Q: The target is a DUF5050 domain-containing protein, possibly just one domain of it: MAEVVANTGVSKDSGYLYYLGKDGNVWRTKMARGGKKTGGGPEMVASAGVTREDGFLYYIDKGGNVARSPMARGRK

The starting binder is a nanobody: EVQLVESGGGLVQPGRSLTLSCAASGFTVSRNVMTWYRQAPGKQRELVAFIQGGITDYADSVKGRFTISRDNAKNSIYLQMNSLRPEDTALYYCAAYIPDDSSDVKLKLYWGQGTQVTVSS

Modelled complex:
Amino acid sequence: MAEVVANTGVSKDSGYLYYLGKDGNVWRTKMARGGKKTGGGPEMVASAGVTREDGFLYYIDKGGNVARSPMARGRK
Amino acid sequence: EVQLVESGGGLVQPGRSLTLSCAASGFTVSRNVMTWYRQAPGKQRELVAFIQGGITDYADSVKGRFTISRDNAKNSIYLQMNSLRPEDTALYYCAAYIPDDSSDVKLKLYWGQGTQVTVSS
């Protein structure tokens, strides 16, 4: 079942992809247009302090929070 | 090596349905952001749908007609396209945003070769 692991509450802007970086924080990057990723590096949008655990998928939910869900058995 | 292979494109009549498939290798689709893009003649490539964890989203022009899905056992994603219209005619690309090995925070974008969908009477 999905569970929130950090209540970051980020407001999502359209055209951006939001994700958990390896640094444990919420980042965003502009989605590609015209077949090419636009310039500029990713932007940190919230500190979260999340450490990934094996067996879970981590993502940013509709409320802008860091959530995780169990992954199917048998893989990393 | 990251590879994305699309299939399922073709010529269909308006109002019909078509399912596109994208088989991935070199990474795990369930751990990454997977997307469908399309490029119509004379237009820029545009986002159609994406799936990330339990979240899906769609371009306004396809909402209610297209559904993105994932099969983790087959390491594949799909685009179910219903109620097709001539304006859906495009080359459809599978794409993945994957963590860049050179950075803790950057994503790298990988593209498939595309599969053509033509909606015509």

How does it sit on the target?

A: Every structure and binding effect here comes from computation, so treat each as a plausible estimate, not a measurement. Numbering runs sequentially along each chain and follows no antibody scheme.

In the binder's CDR1, Arg31 touches target Met71 and Val33 touches target Leu17. In CDR2, Gln52 and Ile55 meet target Tyr59. CDR3 spreads over target Leu17, Tyr19, Lys22, Trp27 and Pro42. The framework also takes part, with binder Tyr37, Arg45, Leu47 and Trp111 holding the target loop from Met31 to Gly35.

Q: Call the best design so far the template, with each swap made on it. Binder Val33 rests against Leu17 on a target strand. Is V33M an upgrade?

A: No, a predicted downgrade. The design has no reliable modelled pose. A long, flexible methionine may fit poorly where a compact valine sits.

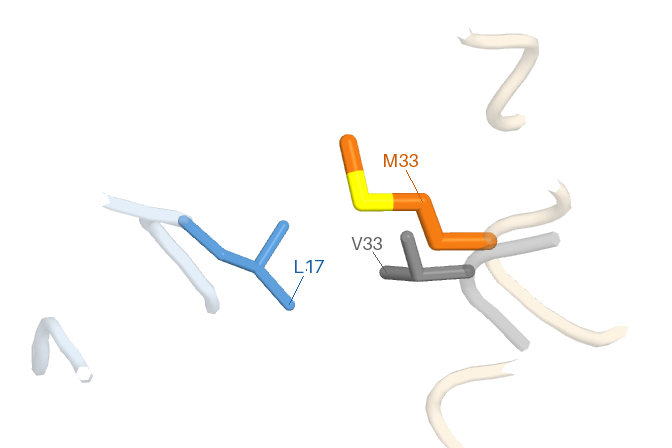
V33M beside target Leu17, with the old side chain gray, the new one orange and the target blue. Here and below, any dashes link polar atoms that lie close in one sampled model; a bond that most other predictions lack is treated as absent in the text.

Q: Consider R31E, where the binder's arginine touches target Met71. Does it raise, lower or preserve binding?

A: It is predicted to preserve it, and the template stays. Glu31 still touches Met71, which suggests that either side chain can supply this contact despite their opposite charges.

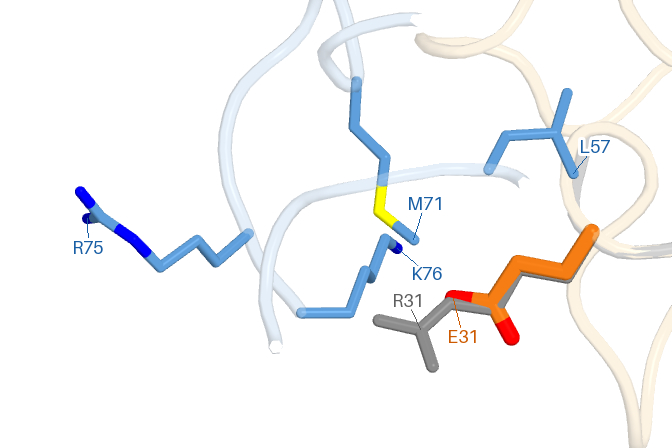
R31E with target Leu57, Met71, Arg75 and Lys76.

Q: Binder Gln52 hydrogen-bonds to the backbone of target Tyr18 and lies against target Tyr59. How does binding shift, if at all, with Q52G?

A: It shifts downward in the prediction, and the binder's placement becomes uncertain. Glycine has no side chain, so it probably gives up both the bond to the strand and the packing on the ring.

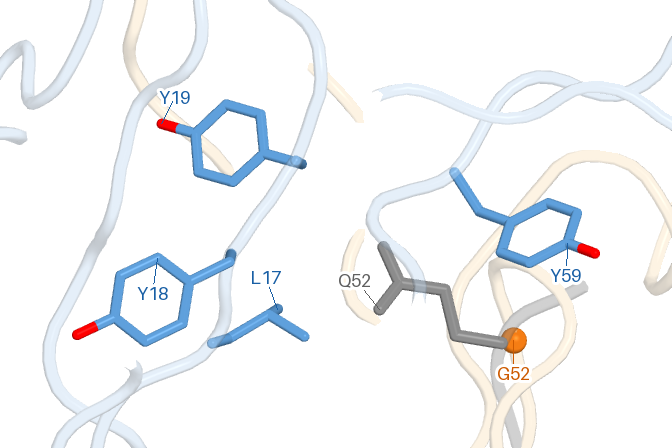
Q52G laid onto the earlier design's pose, with target Leu17, Tyr18, Tyr19 and Tyr59.

Q: Binder Ser30, in CDR1, only grazes target Leu57. Does S30I cost us anything?

A: No, it gains predicted binding, and this design becomes the template. Ile30 packs against target Met71. A larger nonpolar side chain likely suits the greasy Leu57 and Met71 patch better than a small hydroxyl does.

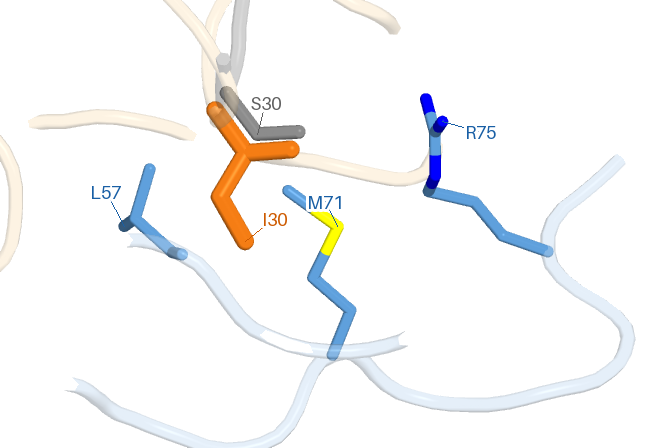
S30I with target Leu57, Met71 and Arg75.

Q: Binder Ser103, in CDR3, just brushes target Lys22. Would S103D bind any differently from the template?

A: Yes, more weakly, as modelled. Asp103 finds no lasting contact, even with that lysine. The binder loop already carries Asp100, Asp101 and Asp104, so another negative charge may disturb its shape.

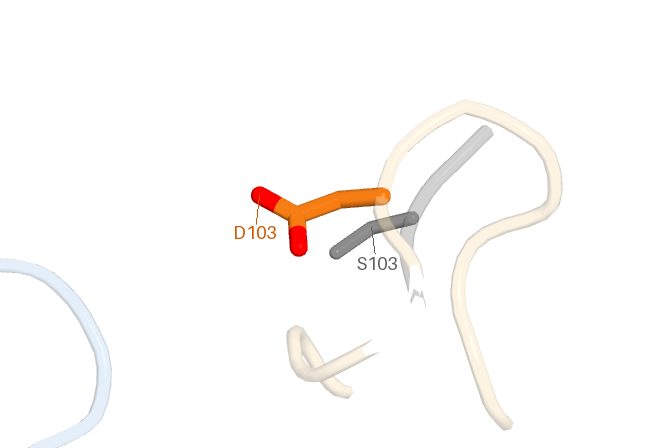
S103D, with no target residue close enough to be drawn.

Q: With Ile30 in place, binder Arg31 touches target Met71 and lies near the like charge of target Arg75. Is R31E an upgrade here?

A: No, a computed downgrade. Glu31 keeps the Met71 contact, and reversing the charge should ease any repulsion from Arg75, so the contacts do not explain the loss.

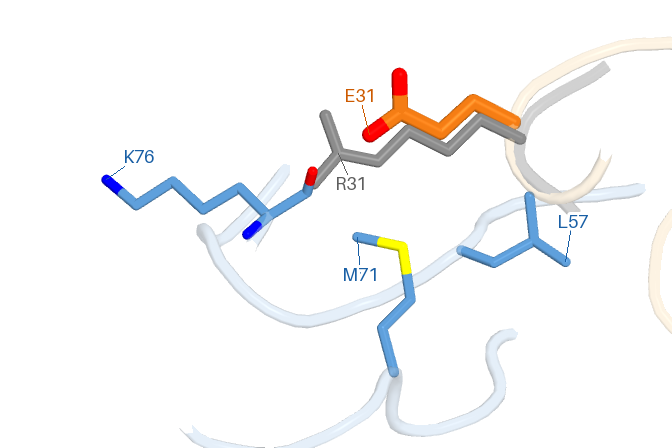
R31E with target Leu57, Met71 and Lys76.

Q: Consider L109Q, in CDR3, where the binder's leucine lies against target Lys37. Does it raise, lower or preserve binding?

A: It lowers predicted binding sharply, leaving no dependable pose. Lysine has a long hydrocarbon stem beneath its charge, and leucine plausibly covers that stem better than polar glutamine can.

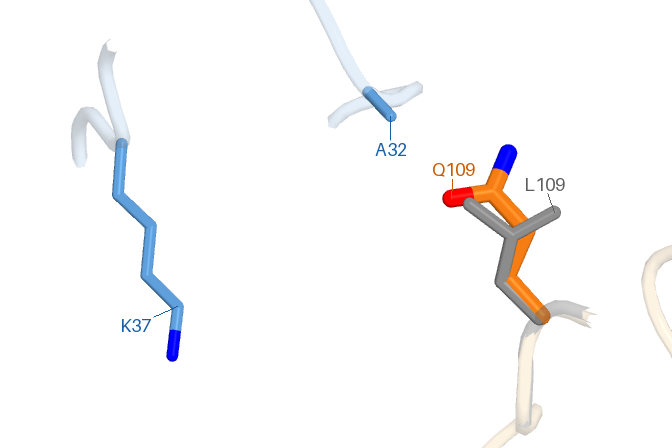
L109Q with target Ala32 and Lys37.

Q: Binder Val105 makes a backbone hydrogen bond to target Tyr19 and nestles against target Trp27 and Pro42. How does binding shift, if at all, with V105L?

A: It is expected to shift far downward, with no clear docking position. Leucine is also nonpolar, so shape is the likely issue: it is longer and branches farther out, which may push the backbone away from Tyr19.

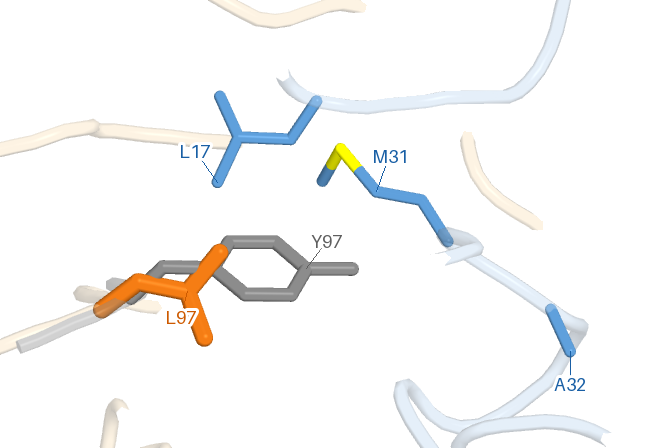
V105L with target Tyr19, Trp27, Pro42 and their neighbors.

Q: Binder Tyr97, in CDR3, contacts target Leu17 and Met31 and hydrogen-bonds to the backbone of target Ala32. In order, Y97L comes just before that valine swap, on the same template. Does it cost us anything?

A: Yes, much of the predicted binding is lost, and the pose is unresolved. Leucine keeps the greasy character but lacks the ring and hydroxyl, so it probably cannot both pack and reach Ala32.

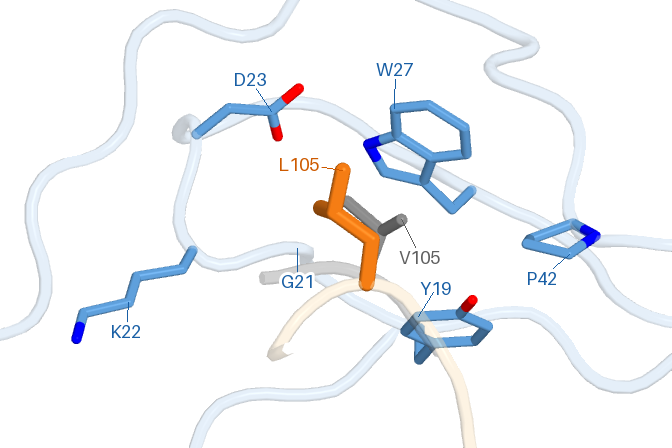
Y97L with target Leu17, Met31 and Ala32.

Q: Binder Ile55 lies against target Tyr59, Asp61 and Lys62. Would I55Y bind any differently from the template?

A: No, essentially no differently in the prediction, so Ile55 stays. Tyr55 meets the same residues. The site seems to have room for a ring without rewarding it.

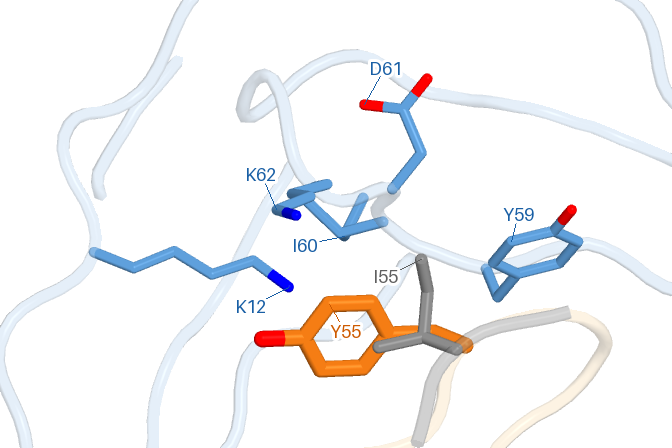
I55Y with target Tyr59, Asp61, Lys62 and their neighbors.

Q: Return to binder Tyr97, with its packing on target Leu17 and Met31 and its bond to target Ala32. Is Y97P an upgrade?

A: No, a large predicted downgrade, with no trustworthy pose. Proline removes the ring and hydroxyl, and its constrained backbone may also distort the base of CDR3.

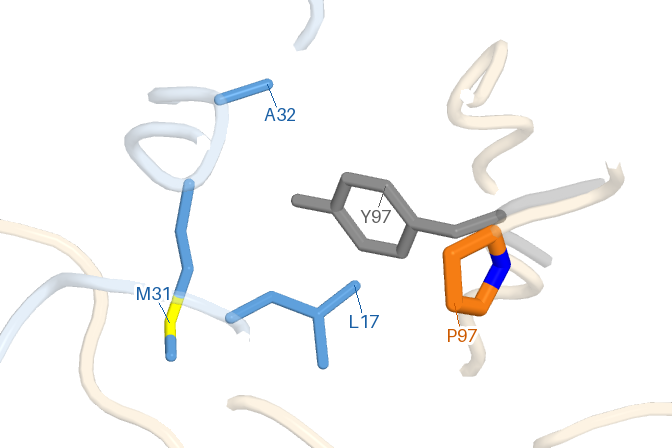
Y97P with target Leu17, Met31 and Ala32.

Q: Consider S103Y, at the binder serine that skims target Lys22. Does it raise, lower or preserve binding?

A: It preserves computed binding, and the template keeps serine. Tyr103 makes no consistent target contact. Since a bulky neutral residue is tolerated, aspartate's penalty here more likely reflects charge than size.

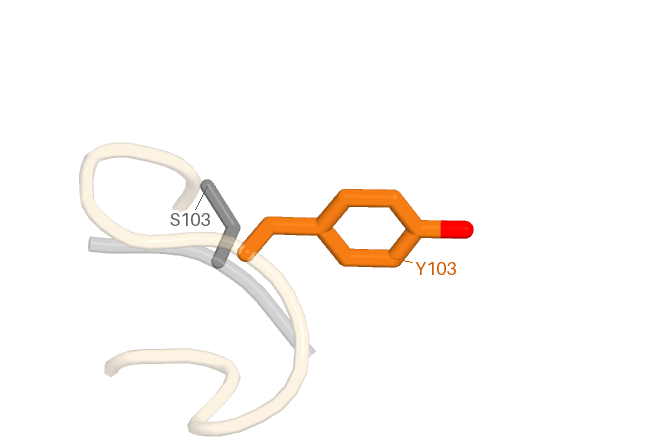
S103Y, with no target residue near enough to be shown.

Q: Binder Leu109 leans on target Lys37. How does binding shift, if at all, with L109A?

A: It shifts steeply downward in the prediction, and the binder finds no convincing placement. Alanine is nonpolar but short. Together with the glutamine result, this suggests that the position needs both bulk and hydrophobicity, either to cover Lys37 or to support CDR3.

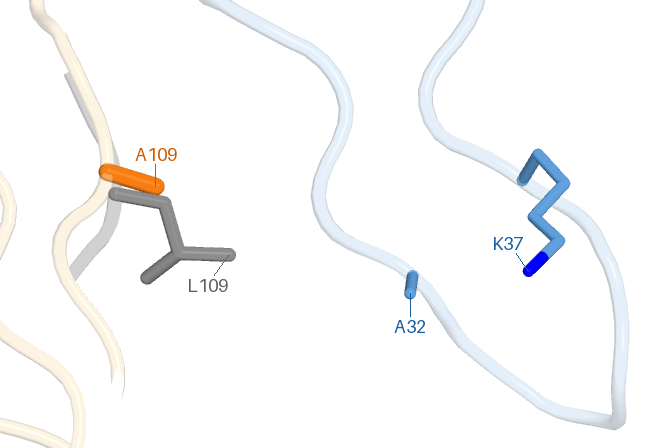
L109A with target Ala32 and Lys37.

Q: Binder Asp104 touches target Lys22, and their backbones share a hydrogen bond. Does D104W cost us anything?

A: No, it gains modelled binding, making S30I+D104W the template. Trp104 packs against target Lys22 and Arg52, and the backbone bond to Lys22 passes to binder Ser103. Elsewhere, binder Ile30 picks up target Leu57, while binder Lys106 leaves target Pro42. The broad indole ring probably offers these long, basic side chains more packing surface than aspartate does.

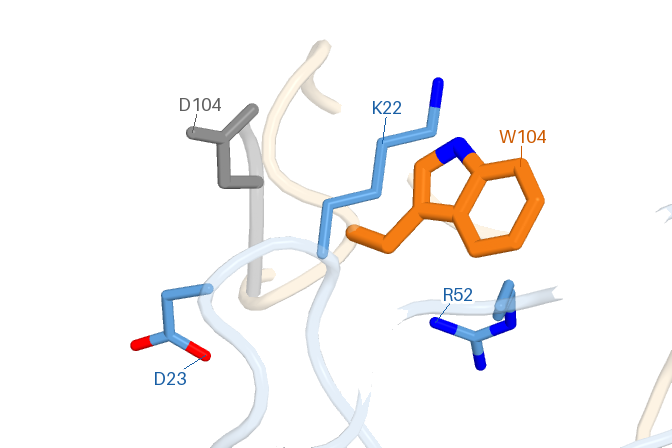
D104W with target Lys22, Asp23 and Arg52.

Q: Binder Trp104 now lies against target Lys22 and Arg52. Would W104S bind any differently?

A: Yes, far more weakly by prediction, and the pose moves. Ser104 takes back the backbone bond to Lys22 from binder Ser103 but lacks the ring's packing. Binder Ile30 loses target Leu57, while binder Gln52 gains target Tyr59. The backbone bond apparently cannot stand in for a large side chain.

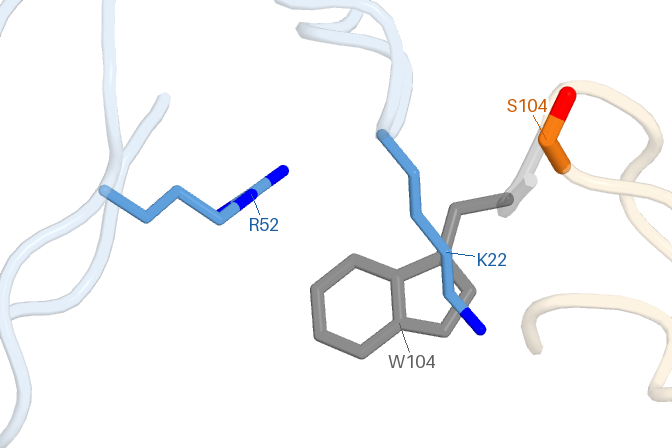
W104S with target Lys22 and Arg52.

Q: In this template, binder Tyr97 touches target Lys37 as well as Leu17 and Met31, and still bonds to target Ala32. Is Y97R an upgrade?

A: No, a severe downgrade as computed, without a settled pose. Arginine is long and can donate hydrogen bonds, but its positive charge is probably ill suited to nonpolar neighbors and a nearby lysine.

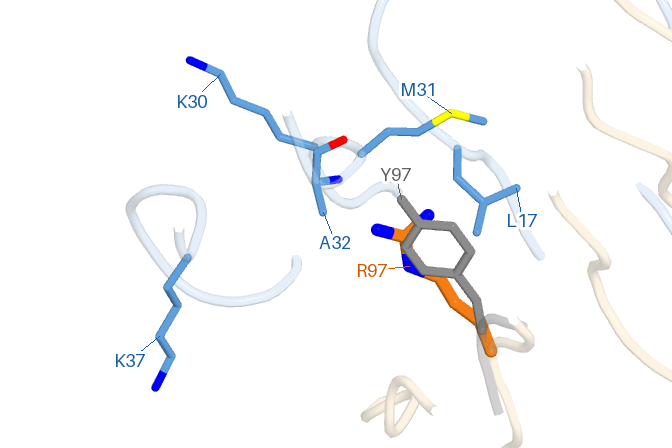
Y97R with target Leu17, Lys30, Met31, Ala32 and Lys37.

Q: Consider R31E on the S30I+D104W template, where binder Arg31 still touches target Met71. Does it raise, lower or preserve binding?

A: It greatly lowers predicted binding. Glu31 stays on Met71, but distant contacts change. Binder Trp104 trades target Arg52 for Asp23 and takes over the backbone bond to target Lys22 from binder Ser103, while binder Gln52 gains target Tyr59. These changes do not clearly explain so large a loss. The effect of this swap seems to depend on the rest of the binder.

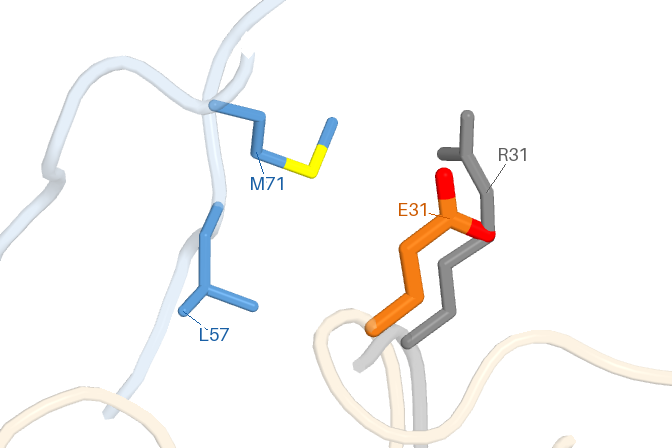
R31E with target Leu57 and Met71.

Q: Binder Pro99, in CDR3, has no regular contact with the target. How does binding shift, if at all, with P99F?

A: It shifts upward in the prediction, and the swap joins the template. Phe99 packs against target Tyr19, Gly21 and Lys22. Its ring likely fills space that proline cannot reach, next to the surface that binder Trp104 covers.

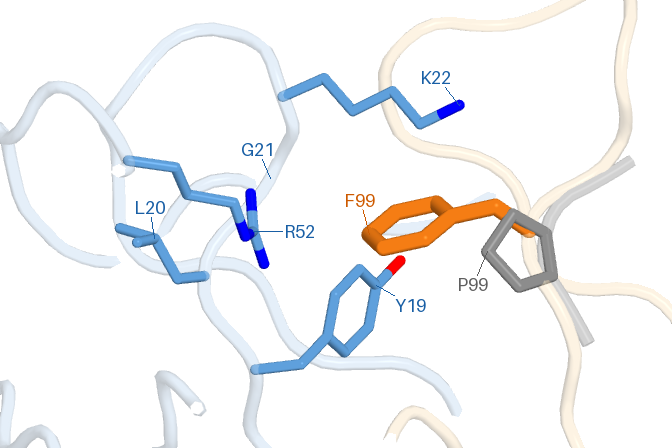
P99F with target Tyr19, Leu20, Gly21, Lys22 and Arg52.

Q: With Phe99 present, binder Tyr97 still contacts target Leu17, Met31 and Lys37 and bonds to target Ala32. Does Y97V cost us anything?

A: Yes, a great deal of predicted binding is lost, and no firm pose emerges. Valine is presumably too short to span those residues, and its side chain cannot make the hydrogen bond.

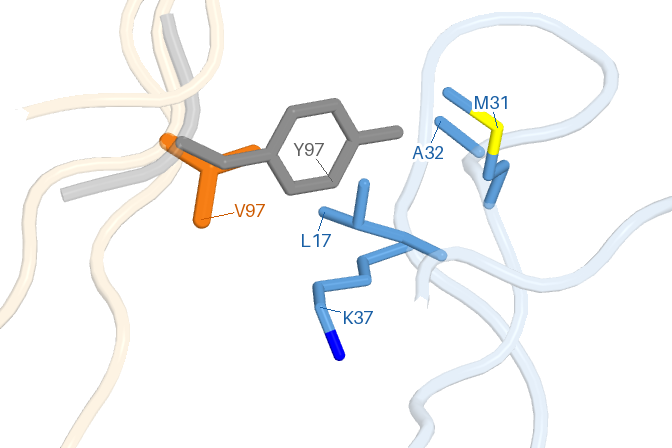
Y97V laid onto the earlier design's pose, with target Leu17, Met31, Ala32 and Lys37.

Q: Which design comes out best overall?

A: S30I+P99F+D104W, which has a confidently modelled interface and is predicted to bind far better than the start: EVQLVESGGGLVQPGRSLTLSCAASGFTVIRNVMTWYRQAPGKQRELVAFIQGGITDYADSVKGRFTISRDNAKNSIYLQMNSLRPEDTALYYCAAYIFDDSSWVKLKLYWGQGTQVTVSS

In this complex, binder Trp104 touches target Lys22 and Asp23 and makes the backbone bond to Lys22 itself, so its earlier contact with target Arg52 is not a fixed feature.

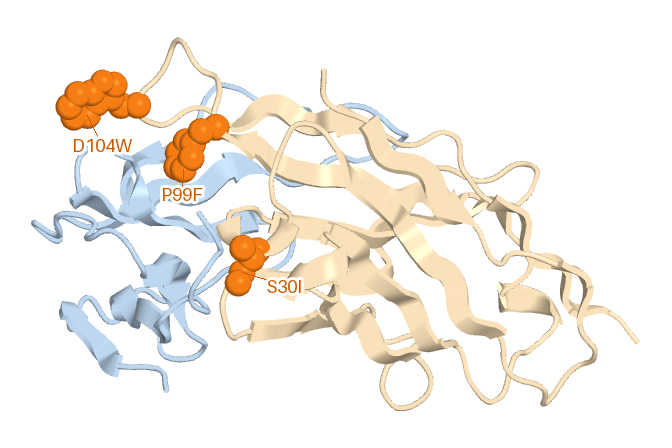
The whole final complex, target pale blue and binder pale orange, with the side chains of S30I+P99F+D104W as orange spheres.

Q: What does this target want from a binder?

A: The predictions favor a closely fitted core. Binder position 97 wants tyrosine, which combines packing on target Leu17, Met31 and Lys37 with a bond to the target's Ala32 backbone. Position 105 prefers compact valine against target Trp27 and Pro42, and position 33 prefers valine on target Leu17. Binder Gln52 supplies a bond to the target's Tyr18 backbone, while the framework holds the target loop from Met31 to Gly35. Leucine is favored at binder position 109, although it is not among the final contacts and may partly act by supporting CDR3.

Around that core, the predictions reward added packing: isoleucine at binder position 30 for target Leu57 and Met71, and aromatic rings at 99 and 104 around target Lys22. Binder positions 55 and 103 accept tyrosine without benefit.

They disfavor replacing binder Tyr97, lengthening either valine, stripping the side chain at 52, shrinking 104, and making 109 small or polar. Negative charge is also disfavored at 103, and at 31 once Ile30 is present, even though a positive target residue lies near each.